Designing a minibinder for Vibrio [ribosomal protein bS18]-alanine N-acetyltransferase

Target sequence: MLLKITPLKQVHLEEVFAIETQAHTHPWSFSLLENINGRGACHKVLINEDEKVVGYFYAQNILGEVTLLNIAVEPKLHGHGYGKFLIESFLEMCASDKVESAWLEVRASNHKAYRLYDAVGFNEVDRRRDYYPTEDGKEDAIIMSYLFV

Starting binder sequence: SEKAKAREVLASLEEAVQRRKEIARELGIDISAVEELQRQIAELQRRVERGEFTMDQVKALVKAAAKLIPQ

The predicted pose of the binder on its target:
């Protein structure tokens, strides 16, 4: 399958929203997703050969500190390496833009994502206790960083 | 000048932190850490206008904001 990373634009938002509501237990609203032109925005979509959005990330670059704000893959495509491709594409973008550090956080319960981020070179640097709401309470957030050299 | 650069970076950071506050509110995440960072940005902005700052202080706030990731 031929995949392409391209800037996230308004034309993609309906497909992004469809994925977001299926991929996350606490999805962003459409209003949050459509705010794509803020300072430092470097949001991307992953497009397959049929020009369909199969994944995306939202990121923001402020003075070489890039935060991965949101990342998702079409749920029907989970387990096929798209998540790894997407996070590697994010790191390639950062390196190309001469970013100093990238930052993300992951729910403590999301062991699969944590292992993926660790495997591609992110390091755990902090935890925020009871940061994310859950159905019955809250869970910790794990903060990870990647230092570009 | 360093003053002009600091002013521009802090304005960008203020906007970025406001966006993260909006995301946090919608997700039900406690915003007290974001609000504390907003106060720190405002304080450093005042210091920048008086020439009482370092670029290391500006960079420290950028890193603090990068850690406020409401996903």
């Amino acid at each position: 399958m031929l995949l392409k990373i391209t800037p996230l634009k308004q034309v993609h938002l309906e497909e992004v929203f469809a994925i977001e509501t299926q991929a996350h237990t606490h999805p962003w609203s459409f209003s949050l997703l459509e705010n794509i032109n803020g300072r430092g925005a470097c949001h991307k979509v992953l497009i397959n050969e049929d020009e369909k959005v199969v994944g995306y990330f939202y990121a923001q670059n402020i003075l070489g500190e890039v935060t991965l704000l949101n990342i998702a893959v079409e749920p029907k495509l989970h387990g096929h390496g798209y998540g790894k491709f997407l996070i590697e594409s994010f790191l390639e973008m950062c390196a190309s833009d001469k970013v100093e550090s990238a930052w993300l956080e992951v729910r403590a319960s999301n062991h699969k994502a944590y292992r993926l981020y660790d495997a591609v070179g992110f390091n755990e640097v902090d935890r925020r206790r009871d940061y994310y709401p859950t159905e019955d309470g809250k869970e910790d957030a794990i903060i990870m960083s990647y230092l570009f050299v | 000048s360093e003053k002009a650069k600091a002013r521009e970076v802090l304005a960008s950071l203020e906007e970025a932190v406001q966006r993260r506050k909006e995301i946090a509110r919608e997700l039900g995440i406690d915003i007290s850490a974001v609000e504390e960072l907003q106060r720190q940005i405002a304080e450093l902005q005042r210091r920048v206008e008086r020439g009482e700052f370092t670029m290391d202080q500006v960079k420290a706030l950028v890193k603090a904001a990068a850690k406020l990731i409401p996903q």

All structures and binding effects here are computational predictions, not experimental measurements.

Round 1. Problem: Describe the change in predicted affinity when the binder takes Leu13 to Phe, Glu15 to Arg and Lys59 to Leu. Solution: Predicted affinity falls sharply, and the starting design stays. No reliable bound arrangement emerges. Replacing Glu15's salt bridge to target Arg39 with an uncompensated positive charge may contribute, but the three substitutions cannot be separated.

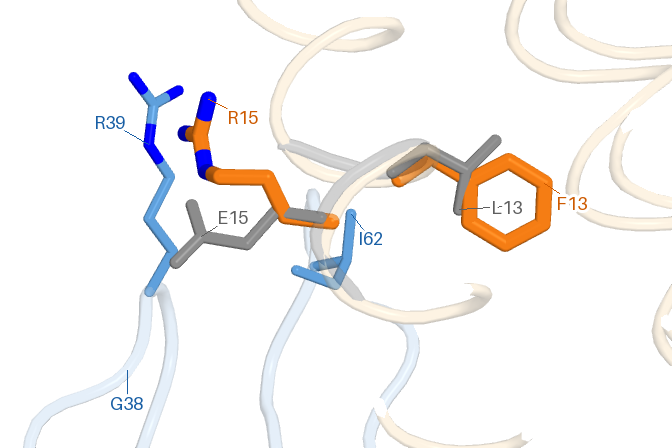
Glu15 to Arg and Leu13 to Phe are overlaid on the earlier pose, with old side chains gray, new ones orange, and target Gly38, Arg39 and Ile62 blue. Here and below, any dashes link polar atoms that lie close in one sampled model; the description keeps to bonds found in a majority of the models.

Round 2. Problem: Does Val34 to Phe give the binder better predicted affinity than the starting design? Solution: Yes, far better, and it is kept. In the binder's second helix, valine makes no lasting contact, whereas phenylalanine just reaches target Tyr131. An aromatic neighbor may suit that tyrosine, though so light a touch hardly explains the gain.

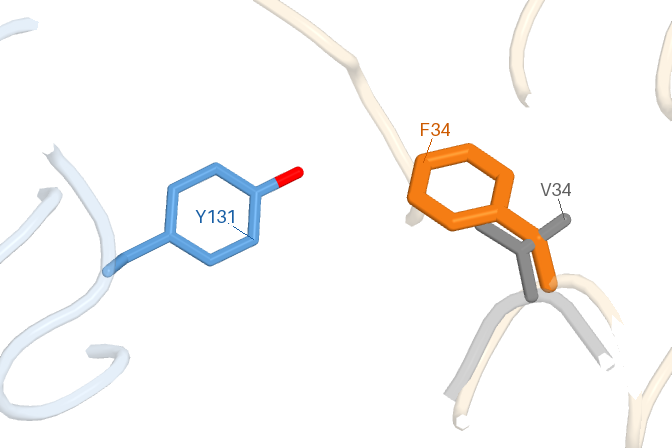
Val34 to Phe is shown with target Tyr131.

Round 3. Problem: Are binder substitutions Arg19 to Leu and Ile23 to Met a help, a hindrance or neither? Solution: A predicted hindrance, so both are dropped. In the first helix, Leu19 still rests against target Asn35 but cannot make arginine's hydrogen bond to the target Leu32 backbone, a possible cost. Met23 keeps isoleucine's partners, target Trp28 and Leu32.

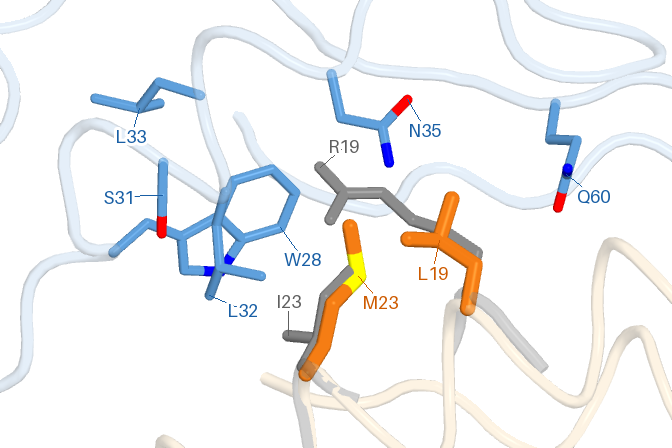
Arg19 to Leu and Ile23 to Met are shown with target Trp28, Leu32 and Asn35.

Round 4. Problem: What would you expect from Ala11 to Glu, Glu15 to Lys and Phe34 to Ile in the binder? Solution: Expect stronger binding, and all three carry forward. The salt bridge to target Arg39 passes from binder position 15 to Glu11, while Lys15 still lies against that arginine. Ile34 loses the light contact with target Tyr131. The acid may be better placed one helical turn earlier.

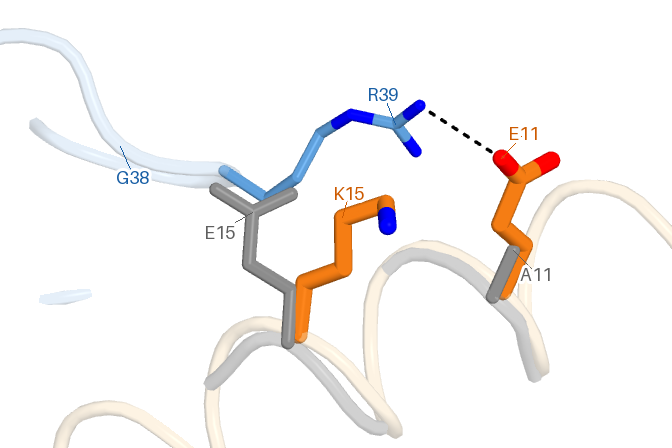
Glu15 to Lys and Ala11 to Glu are shown with target Gly38 and Arg39.

Round 5. Problem: Does predicted binding survive binder substitutions Glu11 to Ala and Arg20 to Ala intact? Solution: No, it weakens greatly, and neither is kept. No dependable complex is modelled. Alanine cannot supply Glu11's salt bridge or Arg20's hydrogen bonds to target Gln60 and Thr67. Since earlier designs dock with Ala11, losing Arg20 is the likelier cause.

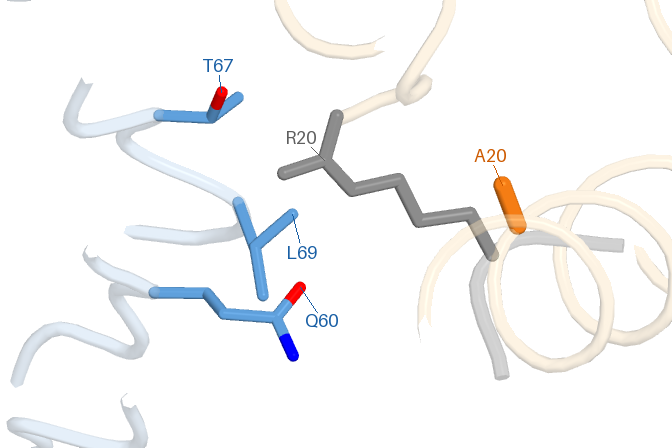
Arg20 to Ala is shown with target Gln60, Thr67 and Leu69.

Round 6. Problem: How does predicted affinity respond to binder substitutions Lys5 to Glu, Ala66 to Leu and Lys67 to Met? Solution: It falls steeply, so the set is discarded. In the third helix, Leu66 meets target Glu65 but loses alanine's backbone hydrogen bond to target Thr67, suggesting crowding. Met67 stays against target Trp103, while Glu5 gives up a faint contact with target Leu63.

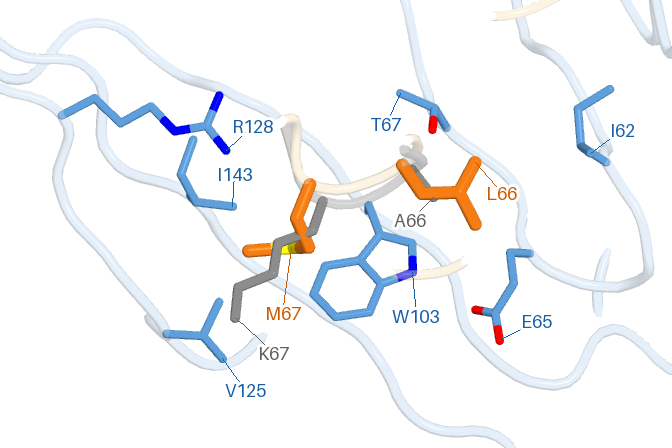
Lys67 to Met and Ala66 to Leu are shown with target Glu65, Thr67, Trp103 and Arg128.

Round 7. Problem: Do Leu13 to Phe and Arg19 to Gly give the binder better predicted affinity than the best design so far? Solution: No, far poorer, and both are dropped. Phe13 touches target Ile62 as leucine does, but Gly19 loses arginine's hydrogen bonds to the backbone of target Leu32 and Asn35. Glycine may also loosen the helix.

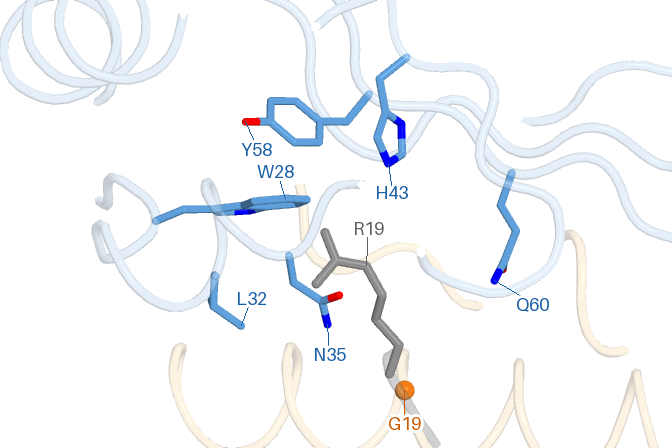
Arg19 to Gly is shown with target Leu32 and Asn35.

Round 8. Problem: What is your verdict on binder substitutions Glu26 to Tyr and Ile69 to Gly: help, hindrance or neither? Solution: A predicted help, and both are kept. Tyr26 trades a hydrogen bond to target Ser29 for broader packing across target Trp28, Ser29 and Leu32. In the binder's tail, Gly69 replaces glancing contacts with backbone hydrogen bonds to target Glu105 and Tyr131, perhaps because glycine lets the chain settle closer.

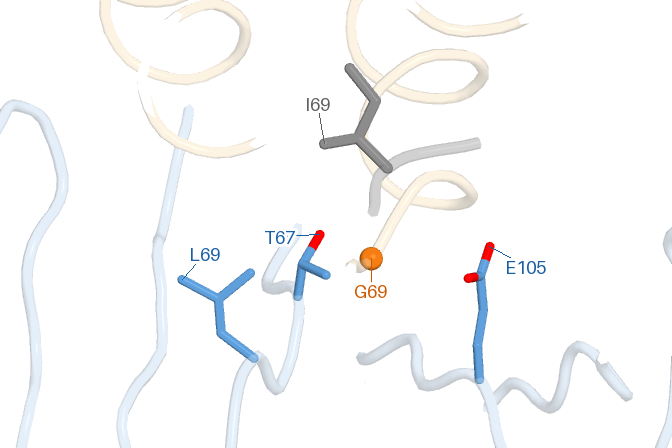
Ile69 to Gly is shown with target Thr67, Leu69 and Glu105.

Round 9. Problem: What would you expect if the binder took Tyr26 to Gln and Ile29 to Pro? Solution: Expect weaker binding, so neither stays. Gln26 hydrogen-bonds to target Ser29 but leaves target Trp28. In the following binder loop, Pro29 keeps target Tyr131 but loses target Tyr132. The new polar bonds apparently cannot repay the lost packing against aromatic rings.

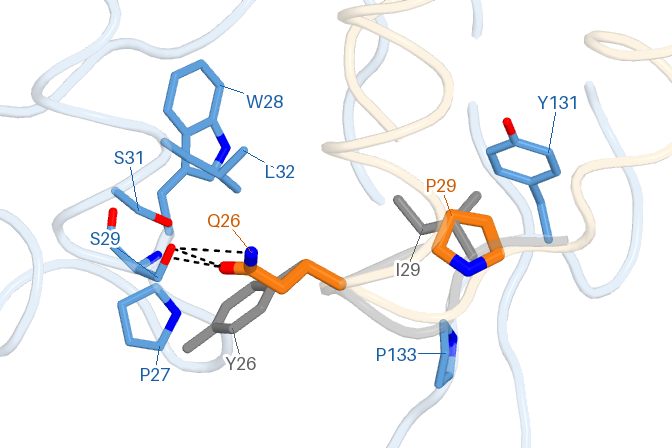
Tyr26 to Gln and Ile29 to Pro are shown with target Trp28, Ser29, Leu32 and Tyr131.

Round 10. Problem: Does predicted binding survive binder substitutions Arg19 to Phe and Ile34 to Phe intact? Solution: Yes, and it improves, so both carry forward. Phe19 gives up arginine's hydrogen bonds but stays against target Asn35 and reaches target Leu69. Phe34 rests on target Tyr131, which isoleucine misses. Both rings plausibly bury more nonpolar surface.

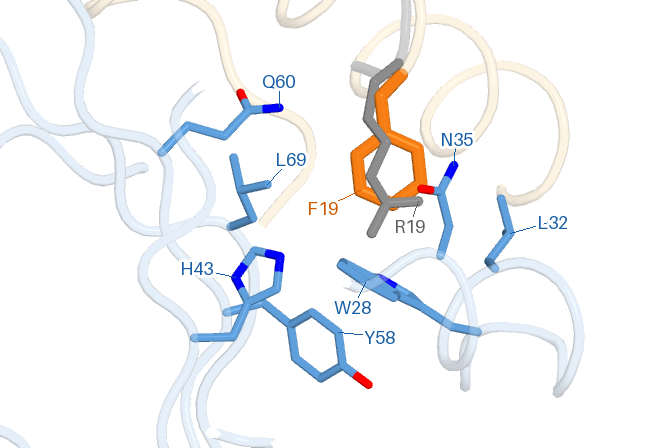
Arg19 to Phe is shown with target Leu32, Asn35 and Leu69.

Round 11. Problem: Describe the change in predicted affinity from binder substitutions Pro70 to Asp and Gln71 to Trp. Solution: Predicted affinity falls, and the previous tail stays. Asp70 exchanges proline's contact with target Leu69 for a probably repulsive position near target Asp126. Trp71 finds no stable partner, losing glutamine's packing and its hydrogen bonds to target Tyr117 and Tyr132.

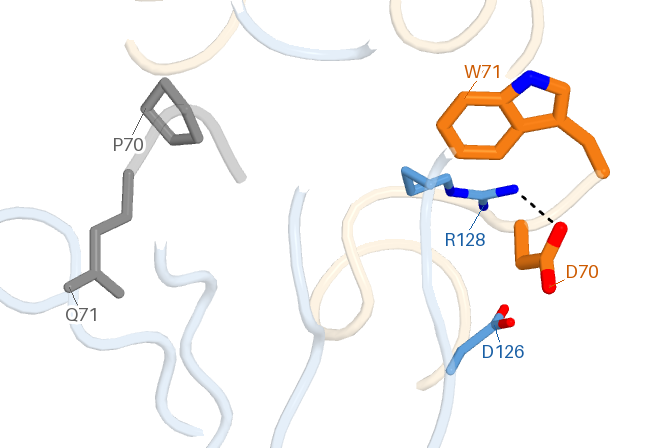
Gln71 to Trp and Pro70 to Asp are shown with target Asp126 and Arg128, the old binder overlaid on the new pose.

Round 12. Problem: Do binder substitutions Val9 to Thr, Leu13 to Tyr and Leu68 to Ala beat the best design so far in predicted affinity? Solution: No, they fall far short and are discarded. Thr9 and Tyr13 keep their respective partners, target Leu63 and Ile62. Ala68 loses leucine's packing against target Arg128 and Tyr131, which may unseat the tail, though the added polarity at the other two positions could also matter.

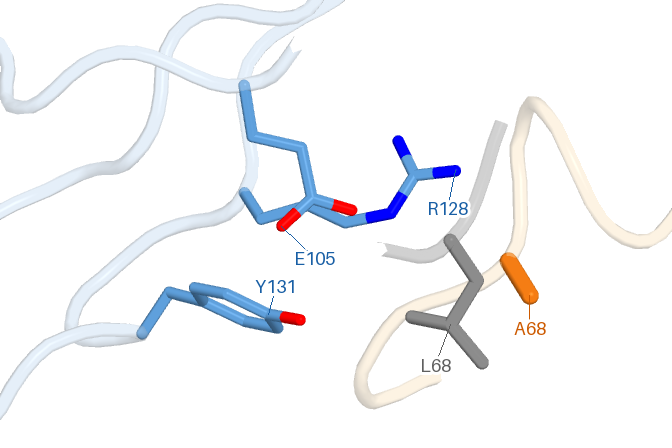
Binder Leu68 to Ala is shown with target Glu105, Arg128 and Tyr131.

Round 13. Problem: Are binder substitutions Ser12 to Asp, Lys15 to Asp and Pro70 to Val a help, a hindrance or neither? Solution: Neither, really, by prediction, so none is adopted. Asp12 replaces serine's hydrogen bond to target Arg39 with a salt bridge, and Asp15 bonds to that arginine's backbone. Binder Glu8 loses its own bridge, however, suggesting that the acids compete. Val70 touches target Leu69 as proline does.

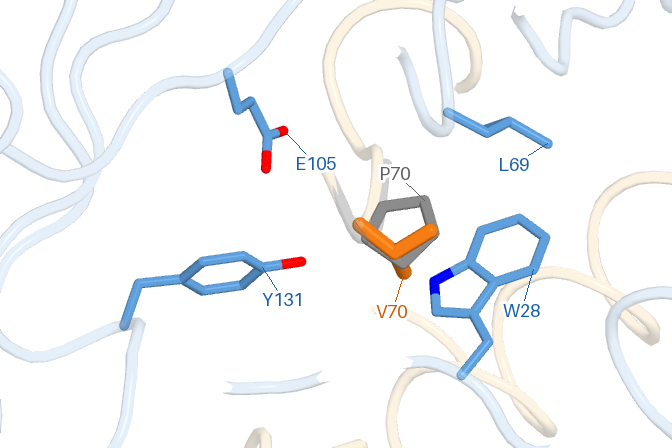
Pro70 to Val is shown with target Trp28, Leu69, Glu105 and Tyr131.

Round 14. Problem: What would you expect from Lys5 to Ala and Val62 to Ala in the binder? Solution: Expect roughly unchanged binding, and the best design so far stands. Lys5 has little contact to lose. Ala62 keeps target Leu63 but releases target Ile62 and Glu65. New contacts from binder Lys59 and Ala66 may compensate.

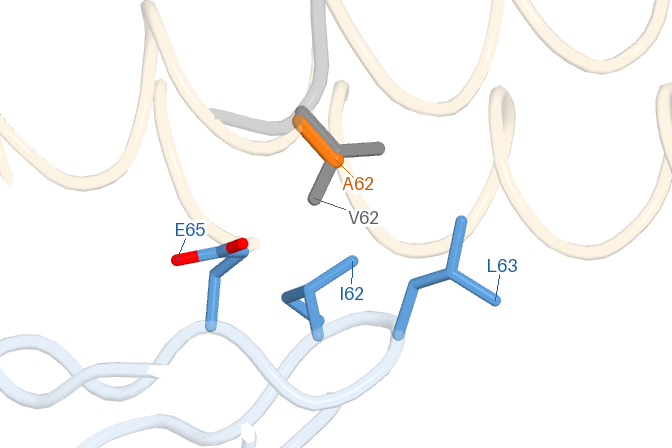
Val62 to Ala is shown with target Ile62, Leu63 and Glu65.

Round 15. Problem: Does predicted binding survive binder substitutions Glu8 to Trp and Lys63 to Arg intact? Solution: Yes, about unchanged, and neither is adopted. Trp8 lies against target Arg39 in place of a salt bridge. Arg63 keeps lysine's contacts and adds a salt bridge to target Glu100 and a hydrogen bond to target Ser101. Gains and losses may cancel.

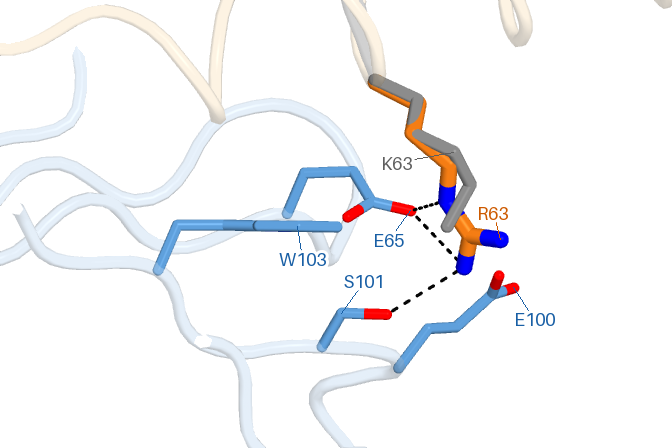
Lys63 to Arg is shown with target Glu65, Glu100, Ser101 and Trp103.

Round 16. Problem: How does predicted affinity respond to binder substitutions Glu8 to Tyr and Ala16 to Leu? Solution: It falls, and both are dropped. Tyr8 touches target Arg39 without a salt bridge, and Leu16 presses on target Gln60 but loses alanine's backbone hydrogen bond to it. Binder Leu13 and Phe19 also lose contacts, suggesting that the extra bulk shifts the helix.

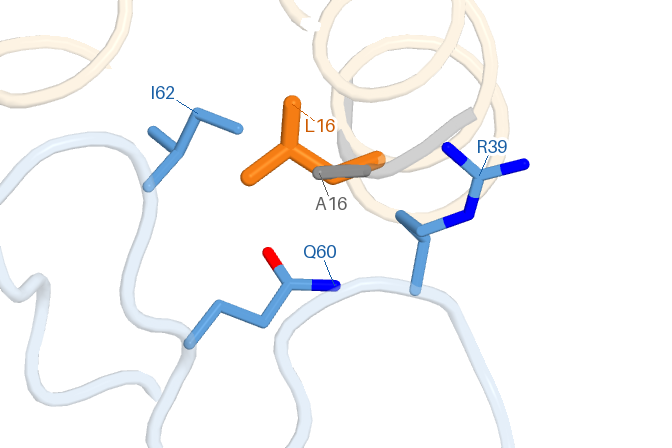
Ala16 to Leu is shown with target Arg39, Gln60 and Ile62.

The best design overall comes from round 10 and is predicted to bind far better than the start: SEKAKAREVLESLEKAVQFRKEIARYLGIDISAFEELQRQIAELQRRVERGEFTMDQVKALVKAAAKLGPQ

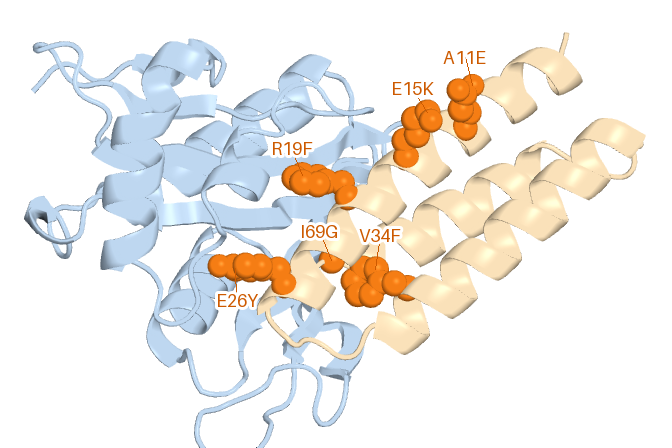
The final complex shows the target in pale blue and the binder in pale orange, with side chains that differ from the start as orange spheres.

For this target, the predictions favor a first binder helix that offers acids such as Glu11 to target Arg39, a small Ala16, and a long, hydrogen-bonding Arg20 reaching target Gln60. They also favor nonpolar or aromatic side chains at binder positions 19, 23, 26, 27, 29 and 34, covering the surface around target Trp28, Leu32, Leu69 and Tyr131. Only Phe34 has its predicted benefit shown in isolation.

In the third helix, the favored pattern is a positive residue at position 63 beside target Glu65 and a small Ala66 against target Trp103. The binder's tail does best with nonpolar Leu68, flexible Gly69, proline or valine at 70, and hydrogen-bonding Gln71.

Judging from grouped substitutions, the predictions disfavor bulk at binder positions 16, 66 and 71, cutting side chains back to alanine or glycine at 19, 20 and 68, and an acid near target Asp126. Aromatic residues at binder position 13 appear only in variants with much poorer predicted binding, and further acids around target Arg39 bring no evident gain.